# Mutating a nanobody against a BrnT family toxin

The target is a BrnT family toxin from Acidobacteriota, and the sequence used here may be one domain of the protein. The site considered spans several strands and the neighbouring loops and helices, with a mix of aliphatic, aromatic and charged side chains.

Target sequence: MDNSNFDWDDANILHLAEHQVSPEEAEEVVLGDPMELQFAKSAQGEDRWEYLGETVPGRFLLVVISMRGEKVRVVTAYEPIRRLKLIYLRFRQETNERF

The binder is a 126-residue nanobody (VHH) with three binding loops, CDR1, CDR2 and CDR3. Residues are numbered sequentially along each chain, without an antibody numbering scheme.

Starting binder sequence: QVQLQESGGGLVQAGGSLRLSCAASGSAFLVFPPGWYRQAPGKEREFVAGIRRGGRTNYADSVKGRFTISRDNAKNTVYLQMNSLKPEDTAVYYCAVPQLSFGTGVAFSEDGVLYWGQGTQVTVSS

In silico complex, binder last:
């Protein structure tokens, strides 16, 4: 994966590390075919997207992104509760029928 | 900001073909691959075709079977192959990045678009 598309610095790398998530894992979810949970604005009016998906090896993560100029910034990422994993699996089955 | 540049428009006879290109700057292409919209004179912009990160496509009913959307990740480019063109396909064609991927109602309306290209004119003569 090419980090040139993502805005990583010590702040968000360390924040993800608190959840035991690496930058590579978050990128895999964002660039895969994730379930799009939400588009919303932060308190400061920044556009944010919430995704639920899996890394290449199959780890399930919830990933929140924003845009910083032309780059994607990962705001946070963590392992979802089990209910969200079940919802994700149902969504994948339904997506094949919708497209 | 993400910049989108369309090309490939022009004048073509009915039954002919054109291929539109949309080049994107930055990371928007990989996360939010652009789709195609069009606006005929006196009409609202309407969705034409979209492709999402997983490669699945969606088309407006009026173009199904005639138009094909594709992408080239190495060039950050999305294409619209338009075959069997009809005079009613005459419009300004826009590439655009939606807030949410195709398959949601937001992605089909112009209100759900984050970034628009400048547009390219397609004119189909009878």
């Amino acid at each position: 994966m090419d980090n040139s598309n993502f805005d990583w610095d010590d702040a968000n790398i360390l924040h993800l590390a608190e959840h035991q998530v690496s930058p590579e894992e978050a990128e895999e979810v964002v660039l895969g075919d994730p379930m799009e949970l939400q588009f919303a604005k932060s308190a400061q009016g920044e556009d944010r997207w919430e995704y639920l998906g899996e890394t290449v090896p199959g780890r399930f993560l919830l990933v929140v992104i924003s845009m910083r100029g032309e780059k994607v910034r990962v705001v946070t990422a963590y392992e979802p509760i089990r209910r969200l994993k079940l919802i994700y699996l149902r969504f994948r089955q339904e997506t094949n029928e919708r497209f | 900001q993400v910049q989108l540049q369309e090309s490939g428009g022009g004048l073509v006879q009915a039954g002919g073909s054109l291929r539109l290109s949309c080049a994107a700057s930055g990371s928007a292409f990989l996360v939010f691959p652009p789709g195609w919209y069009r606006q005929a004179p006196g009409k609202e912009r309407e969705f034409v075709a979209g492709i999402r990160r997983g490669g699945r496509t969606n088309y407006a009913d009026s173009v199904k079977g005639r138009f094909t959307i594709s992408r080239d990740n190495a060039k950050n480019t999305v294409y619209l192959q338009m075959n069997s063109l009809k005079p009613e396909d005459t419009a300004v064609y826009y590439c655009a990045v939606p807030q949410l991927s195709f398959g949601t109602g937001v992605a089909f309306s112009e209100d759900g678009v984050l970034y628009w290209g400048q547009g390219t004119q397609v004119t189909v003569s009878s």

All structures and binding effects here are model predictions, and experiments might show something different. Each design is made from the current lead, the best sequence so far, and compared with it. The starting binder holds that role at first, although the model cannot place it reliably on the target.

## Design 1: A28M

What happens when binder A28 in CDR1, which has no known target partner, grows into a long, flexible methionine?

Result: Affinity is expected to stay about the same, and the mutation is not kept. The binding position remains uncertain, so there are no dependable contacts to interpret.

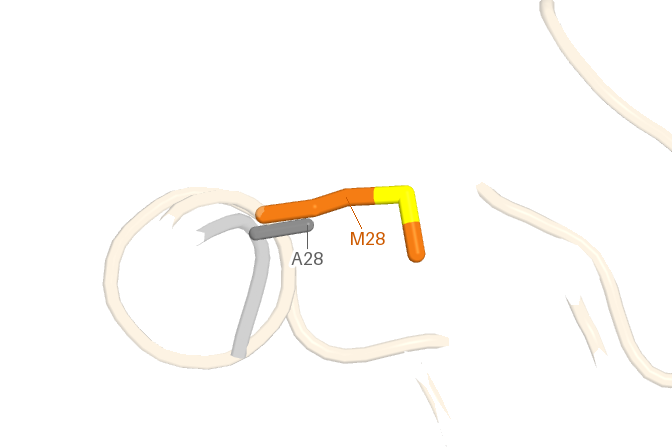
A28M, with no target residue near enough to draw; close-ups show the old side chain in gray, the new one in orange and target residues in blue. Each close-up shows one of several predicted models, with close polar atoms joined by dashes; the text follows the consensus of the predictions, so the two can differ.

## Design 2: F102L

Binder F102 is an aromatic CDR3 residue whose partners cannot yet be assigned. Can leucine stand in for it?

Result: The swap is expected to reduce affinity and is dropped. Leucine is still hydrophobic but lacks the broad, flat ring. That may matter, though the complex is too uncertain to show why.

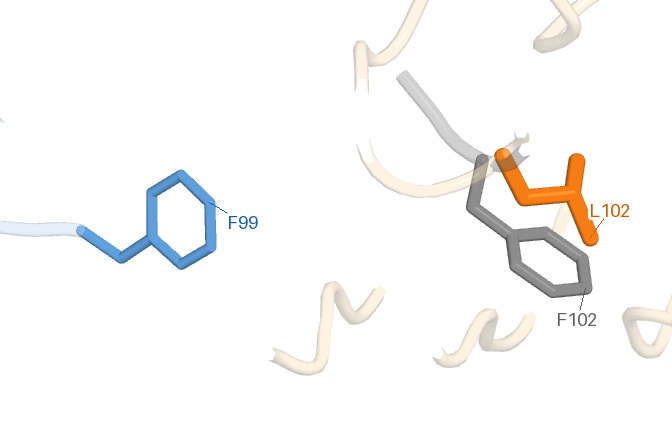
F102L, shown with target F99.

## Design 3: L30F

What about the opposite exchange in CDR1, where binder L30, also without established contacts, becomes phenylalanine?

Result: No real change in affinity is expected, so leucine stays. The larger hydrophobic side chain seems tolerated, but the nanobody still has no well-defined place on the target.

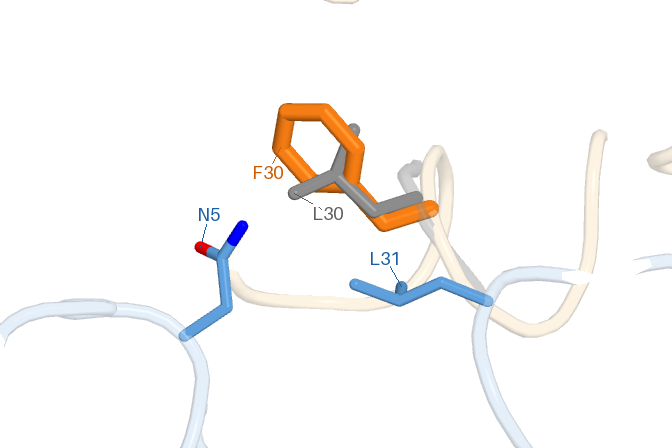
L30F, shown with target N5 and L31.

## Design 4: F32D

Binder F32 in CDR1 has no reliably modelled partner either. How does a small, negatively charged aspartate fare in its place?

Result: F32D is expected to reduce affinity and is set aside. Losing a large nonpolar surface is a plausible cause, but the placement is too doubtful to confirm it.

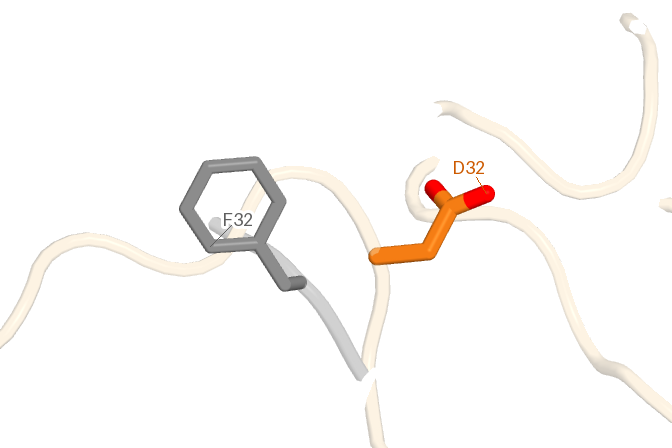
F32D, with the old binder laid onto the new pose and no target residue close enough to draw.

## Design 5: F102A

What if binder F102, its contacts still unresolved, is trimmed to alanine?

Result: Here too the mutation is expected to reduce affinity, and phenylalanine stays. Neither the leucine nor the alanine variant docks convincingly, but together they suggest that the ring offers something smaller aliphatic groups cannot.

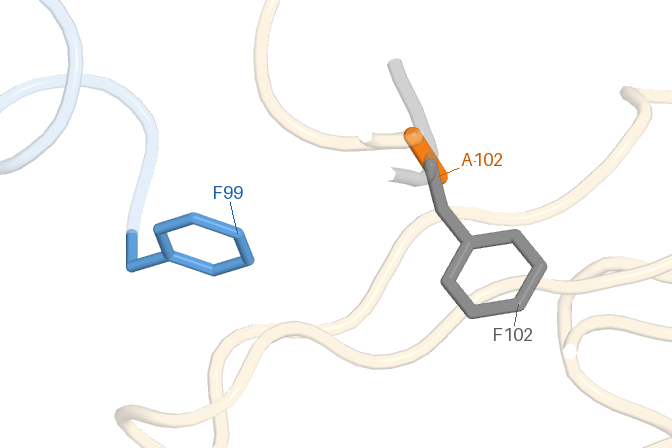
F102A, shown with target F99.

## Design 6: S27D

Binder S27 is a small polar CDR1 residue with no assignable contacts. What does a negative charge do here?

Result: Aspartate is expected to reduce affinity, so it is discarded. The binding arrangement is still unsettled, and no contact explains the loss.

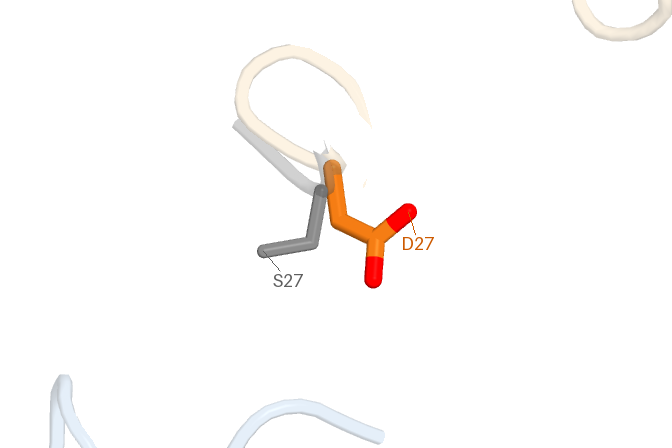
S27D, with the old binder laid onto the new pose and no target residue within drawing range.

## Design 7: G26Y

Next door, binder G26 has neither a side chain nor a known partner. What follows when it becomes tyrosine?

Result: The model, still unsure where the nanobody sits, expects G26Y to reduce affinity, and glycine is retained. Glycine allows backbone shapes that other residues resist, so tyrosine might strain the start of CDR1, but this is conjecture.

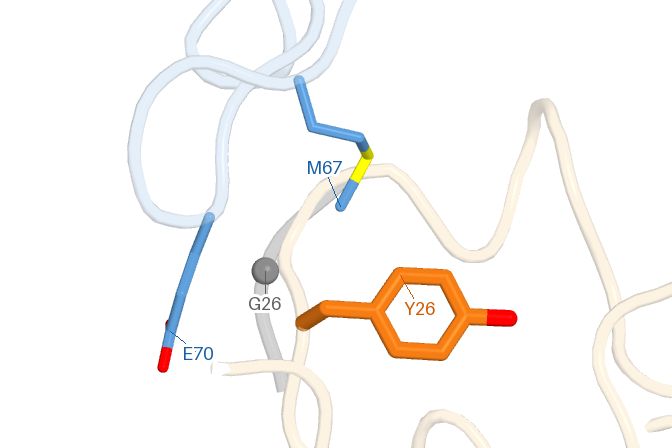
G26Y, shown with target M67 and E70.

## Design 8: S27A+Q99Y+F108L

Binder S27 in CDR1 and binder Q99 and F108 in CDR3 all lack defined partners. What happens when they change together to alanine, tyrosine and leucine?

Result: The combination is expected to enhance affinity and becomes the current lead, with all three mutations carried forward. The complex is now defined well enough to read. Binder A27 rests against target N5 and K71 and forms a backbone-to-backbone hydrogen bond with target E70. Binder Y99 lies against target F39, and its backbone hydrogen-bonds to target W49. Binder L108 makes no consistent contact.

Anchoring both CDR1 and CDR3 may be what settles the nanobody, but no mutation is tested alone, so none can take the credit.

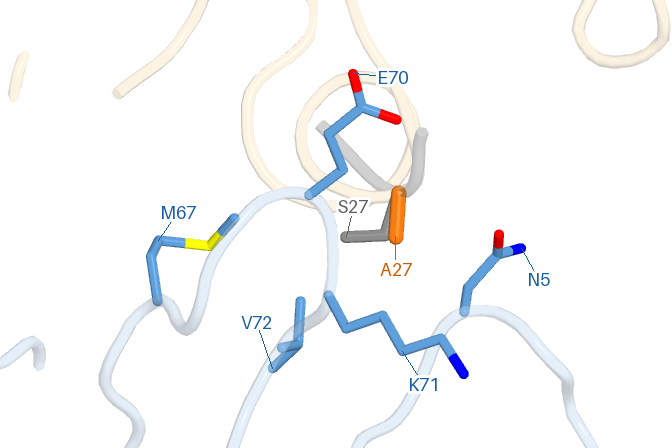
S27A, one of the three mutations, shown with target N5, M67, E70, K71 and V72.

## Design 9: P98I

Binder P98, near the base of CDR3, has no lasting contact with the target. What does isoleucine do in its place?

Result: P98I is expected to enhance affinity greatly, and this design takes over as the current lead. Binder I98 meets target F99, and the nanobody shifts. In CDR1, binder L30 now touches target L31, while binder V31 sits against target I65 and hydrogen-bonds through its backbone to target Y51. Binder R53 gives up its contacts with target V30 and P34, and binder Y99 loses its hydrogen bond to target W49.

Removing proline's backbone constraint while adding a branched hydrophobic group may let the loops seat better. The gain could owe as much to this repositioning as to the new side chain's own contact.

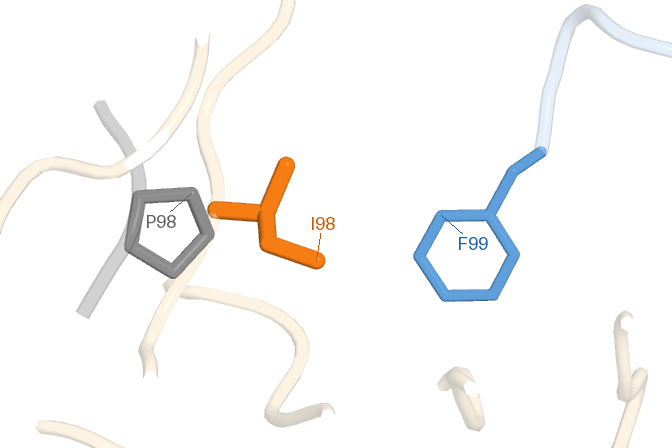
P98I, shown with target F99.

## Design 10: I51L

Binder I51 in CDR2 only grazes target F99. Does it matter if it becomes its isomer, leucine?

Result: This modest chemical change is expected to reduce affinity sharply, and I51 is retained. Binder L51 has no persistent target contact. Its neighbour R52 loses contact with target D33 and a hydrogen bond to the backbone of target P34, and the bond from binder V31 to target Y51 disappears. New hydrogen bonds, from binder R53 to target G32 and binder S101 to target E36, apparently do not compensate.

Isoleucine branches closer to the backbone than leucine does, and that shape may support CDR2 so that its neighbours reach the target.

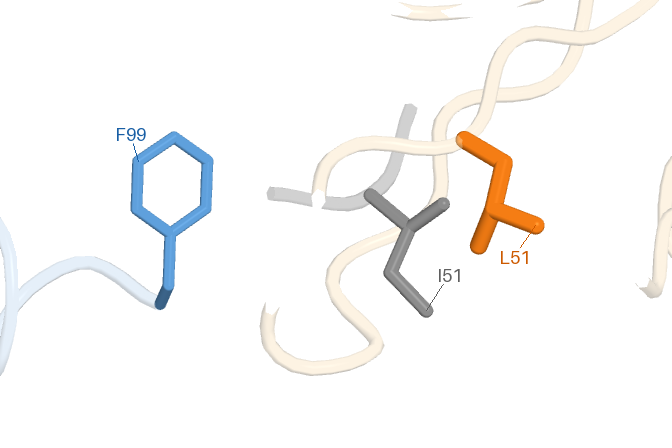
I51L, shown with target F99.

## Design 11: F32L

In the current lead, the ring of binder F32 lies against target W49 and M67. How does leucine compare?

Result: Leucine is expected to reduce affinity and is not adopted. It still reaches target W49 but no longer M67. Elsewhere, binder R53 trades its contacts with target L31 for one with P34, binder L114 meets target F39, and binder Y115 hydrogen-bonds to target D47.

Both aspartate and leucine fall short at this position, which suggests that it takes a large nonpolar ring to span the target's tryptophan and methionine.

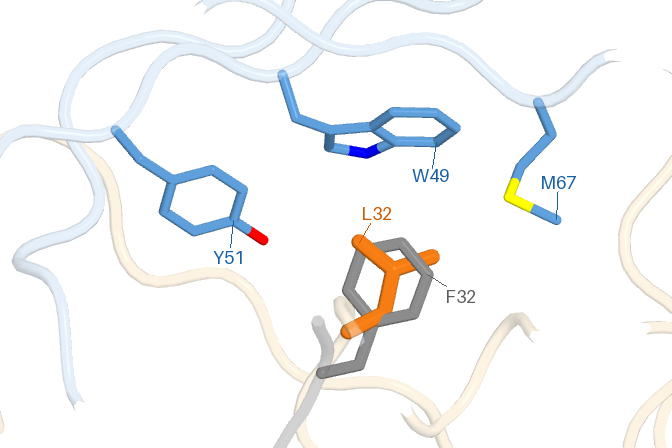
F32L, shown with target W49, Y51 and M67.

## Design 12: R56I

Binder R56 in CDR2 forms a salt bridge with target D33. What comes of replacing it with hydrophobic isoleucine?

Result: A large reduction in affinity is expected, so arginine stays. Binder I56 touches target F99, the nanobody moves, and binder S101 gains hydrogen bonds to target E36. However, binder L30 parts from target L31, and binder V31 from target Y51 and I65.

Isoleucine cannot pair with an aspartate, but the damage may come chiefly from the shift, which undoes the CDR1 contacts that arrived with P98I.

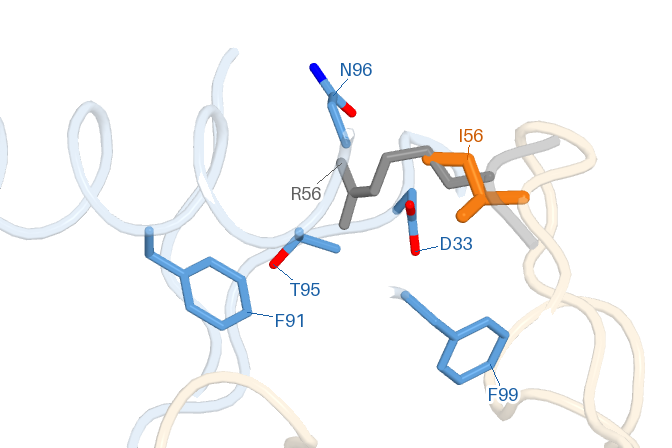
R56I, shown with target D33, F91, T95, N96 and F99.

## Design 13: R52M

Binder R52 in CDR2 forms salt bridges with target D33 and E36, lies against D33 and F99, and hydrogen-bonds to the backbones of P34 and F99. Can methionine, long but uncharged, take its place?

Result: R52M is expected to reduce affinity severely and is dropped. The model can no longer settle on a bound position. Methionine mimics arginine's nonpolar stem but lacks its charged, hydrogen-bonding tip, which probably ties CDR2 to this acidic stretch of the target.

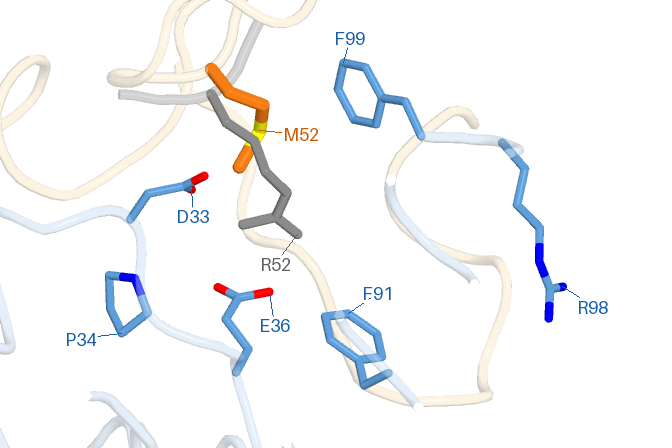
R52M, shown with target D33, P34, E36, F91, R98 and F99.

## Design 14: Y115D

Binder Y115, at the end of CDR3, makes only glancing contact with target W49. What if it becomes aspartate?

Result: The mutation is expected to reduce affinity strongly, and tyrosine is kept. Once again the nanobody has no reliable placement. So light a contact does not explain so large a loss. The ring may support the shape of CDR3, or a negative charge may be unwelcome near target D47.

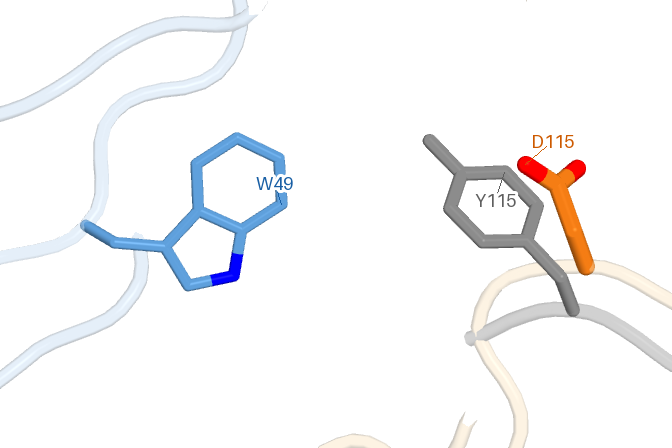
Y115D, shown with target W49.

## Design 15: G54L

Binder G54 in CDR2 just brushes target D33. What is the effect of giving it a leucine side chain?

Result: G54L is expected to enhance affinity and joins the current lead. Binder L54 settles against target G32 and D33, and the backbones of binder R53 and L54 both hydrogen-bond to D33. Binder R52 and R56 lose their salt bridges to that aspartate. R52 also loses its bond to target P34, while R56 comes to touch target T95.

The loop appears to gain from covering more surface and holding D33 with its backbone. The salt bridge from binder R56 is therefore dispensable here, so its loss need not be the whole explanation for R56I.

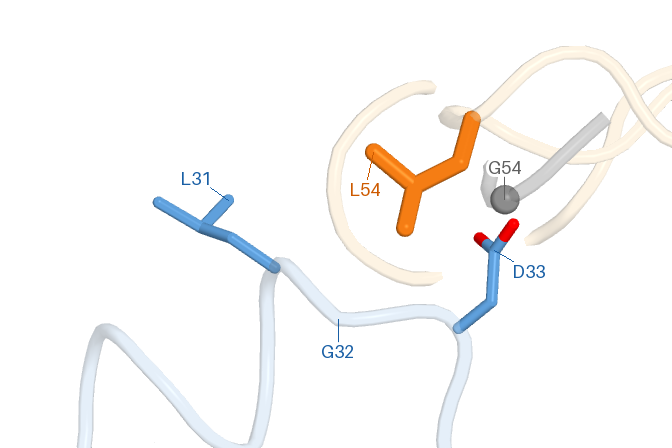
G54L, shown with target L31, G32 and D33.

## Design 16: G103F

Binder G103 in CDR3 has no regular contact with the target. What does a phenylalanine do there?

Result: The added ring is expected to enhance affinity, making this design the current lead. Binder F103 lies against target L37 and Q38 and forms a backbone-to-backbone hydrogen bond with L37. Nearby, the backbone of binder L100 bonds to target E36, and binder S101 bonds to the backbone of target L37. Binder R56 leaves target T95, and binder Y99 leaves target F39.

Replacing a flexible glycine may steady CDR3 along this target strand, with the ring covering its side chains while hydrogen bonds align the two chains.

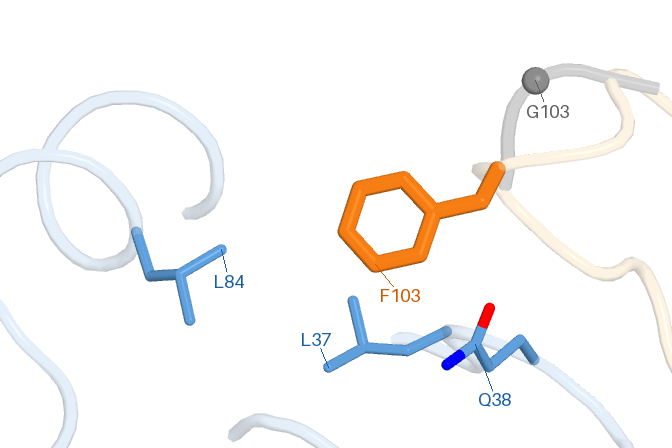
G103F, shown with target L37, Q38 and L84.

## Design 17: L30E

Binder L30 in CDR1 rests against target N5 and L31. How does a negatively charged glutamate behave in that spot?

Result: Glutamate is expected to reduce affinity substantially and is not carried forward. Binder E30 keeps both neighbours and adds a hydrogen bond to target N5, while binder V31 gains contact with target V30, so the contacts alone do not explain the drop.

A likely cost is moving a charged group out of water and next to the nonpolar target L31. That fits the tolerance of phenylalanine here, although L30F is tested on a binder with an uncertain placement.

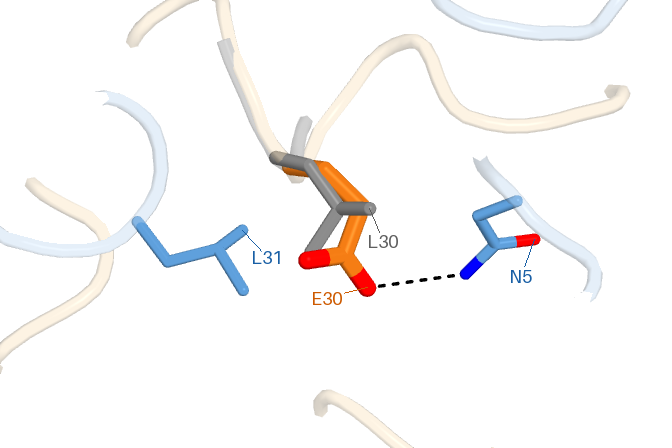
L30E, shown with target N5 and L31.

## The overall best design

The best binder is design 16, which carries S27A+G54L+P98I+Q99Y+G103F+F108L. Its affinity is expected to be far higher than that of the starting nanobody, and its interface is modelled with confidence.

Final binder sequence: QVQLQESGGGLVQAGGSLRLSCAASGAAFLVFPPGWYRQAPGKEREFVAGIRRLGRTNYADSVKGRFTISRDNAKNTVYLQMNSLKPEDTAVYYCAVIYLSFFTGVALSEDGVLYWGQGTQVTVSS

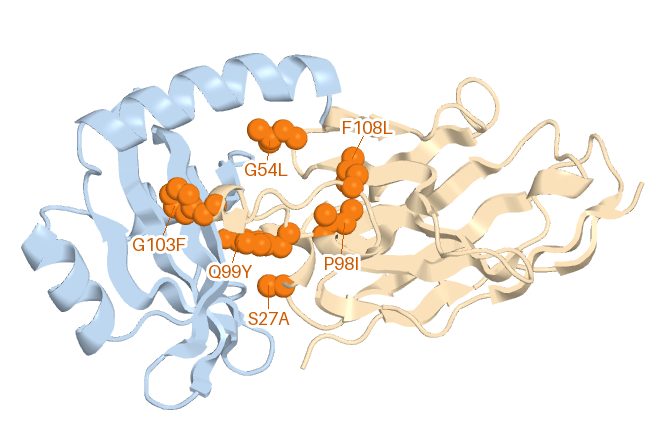
The whole final complex, with the target in pale blue, the binder in pale orange and the side chains that differ from the start as orange spheres.

## What this target wants from a binder

The predictions favor a CDR3 that runs along the target strand around E36 to Q38, joining backbone hydrogen bonds to aromatic cover. Binder F102 reaches target M35, L37, I87 and F91, and binder F103 covers L37 and Q38. Binder Y99 sits among target E36, Q38, W49 and Y51, though its own contribution is never isolated. Isoleucine is preferred to proline at binder position 98, perhaps for the loop shape it allows, since its direct contact is absent from the final model.

In CDR1, the predictions favor nonpolar side chains: binder L30 beside target L31, binder V31 against target I65 and V72, and the ring of binder F32 across target W49 and M67. Binder A27 adds a backbone bond to target E70. In CDR2, they favor arginine at position 52 to pair with target E36, leucine at 54 over target G32 and D33, and backbone hydrogen bonds to D33. Target F99 is a shared resting point for all three loops.

The changes to avoid, on these predictions, are acidic residues at binder positions 27, 30, 32 and 115, smaller replacements for F32 or F102, tyrosine at 26, and hydrophobic substitutes for R52 or R56. Binder I51 and Y115 are also best retained, even though they hardly meet the target.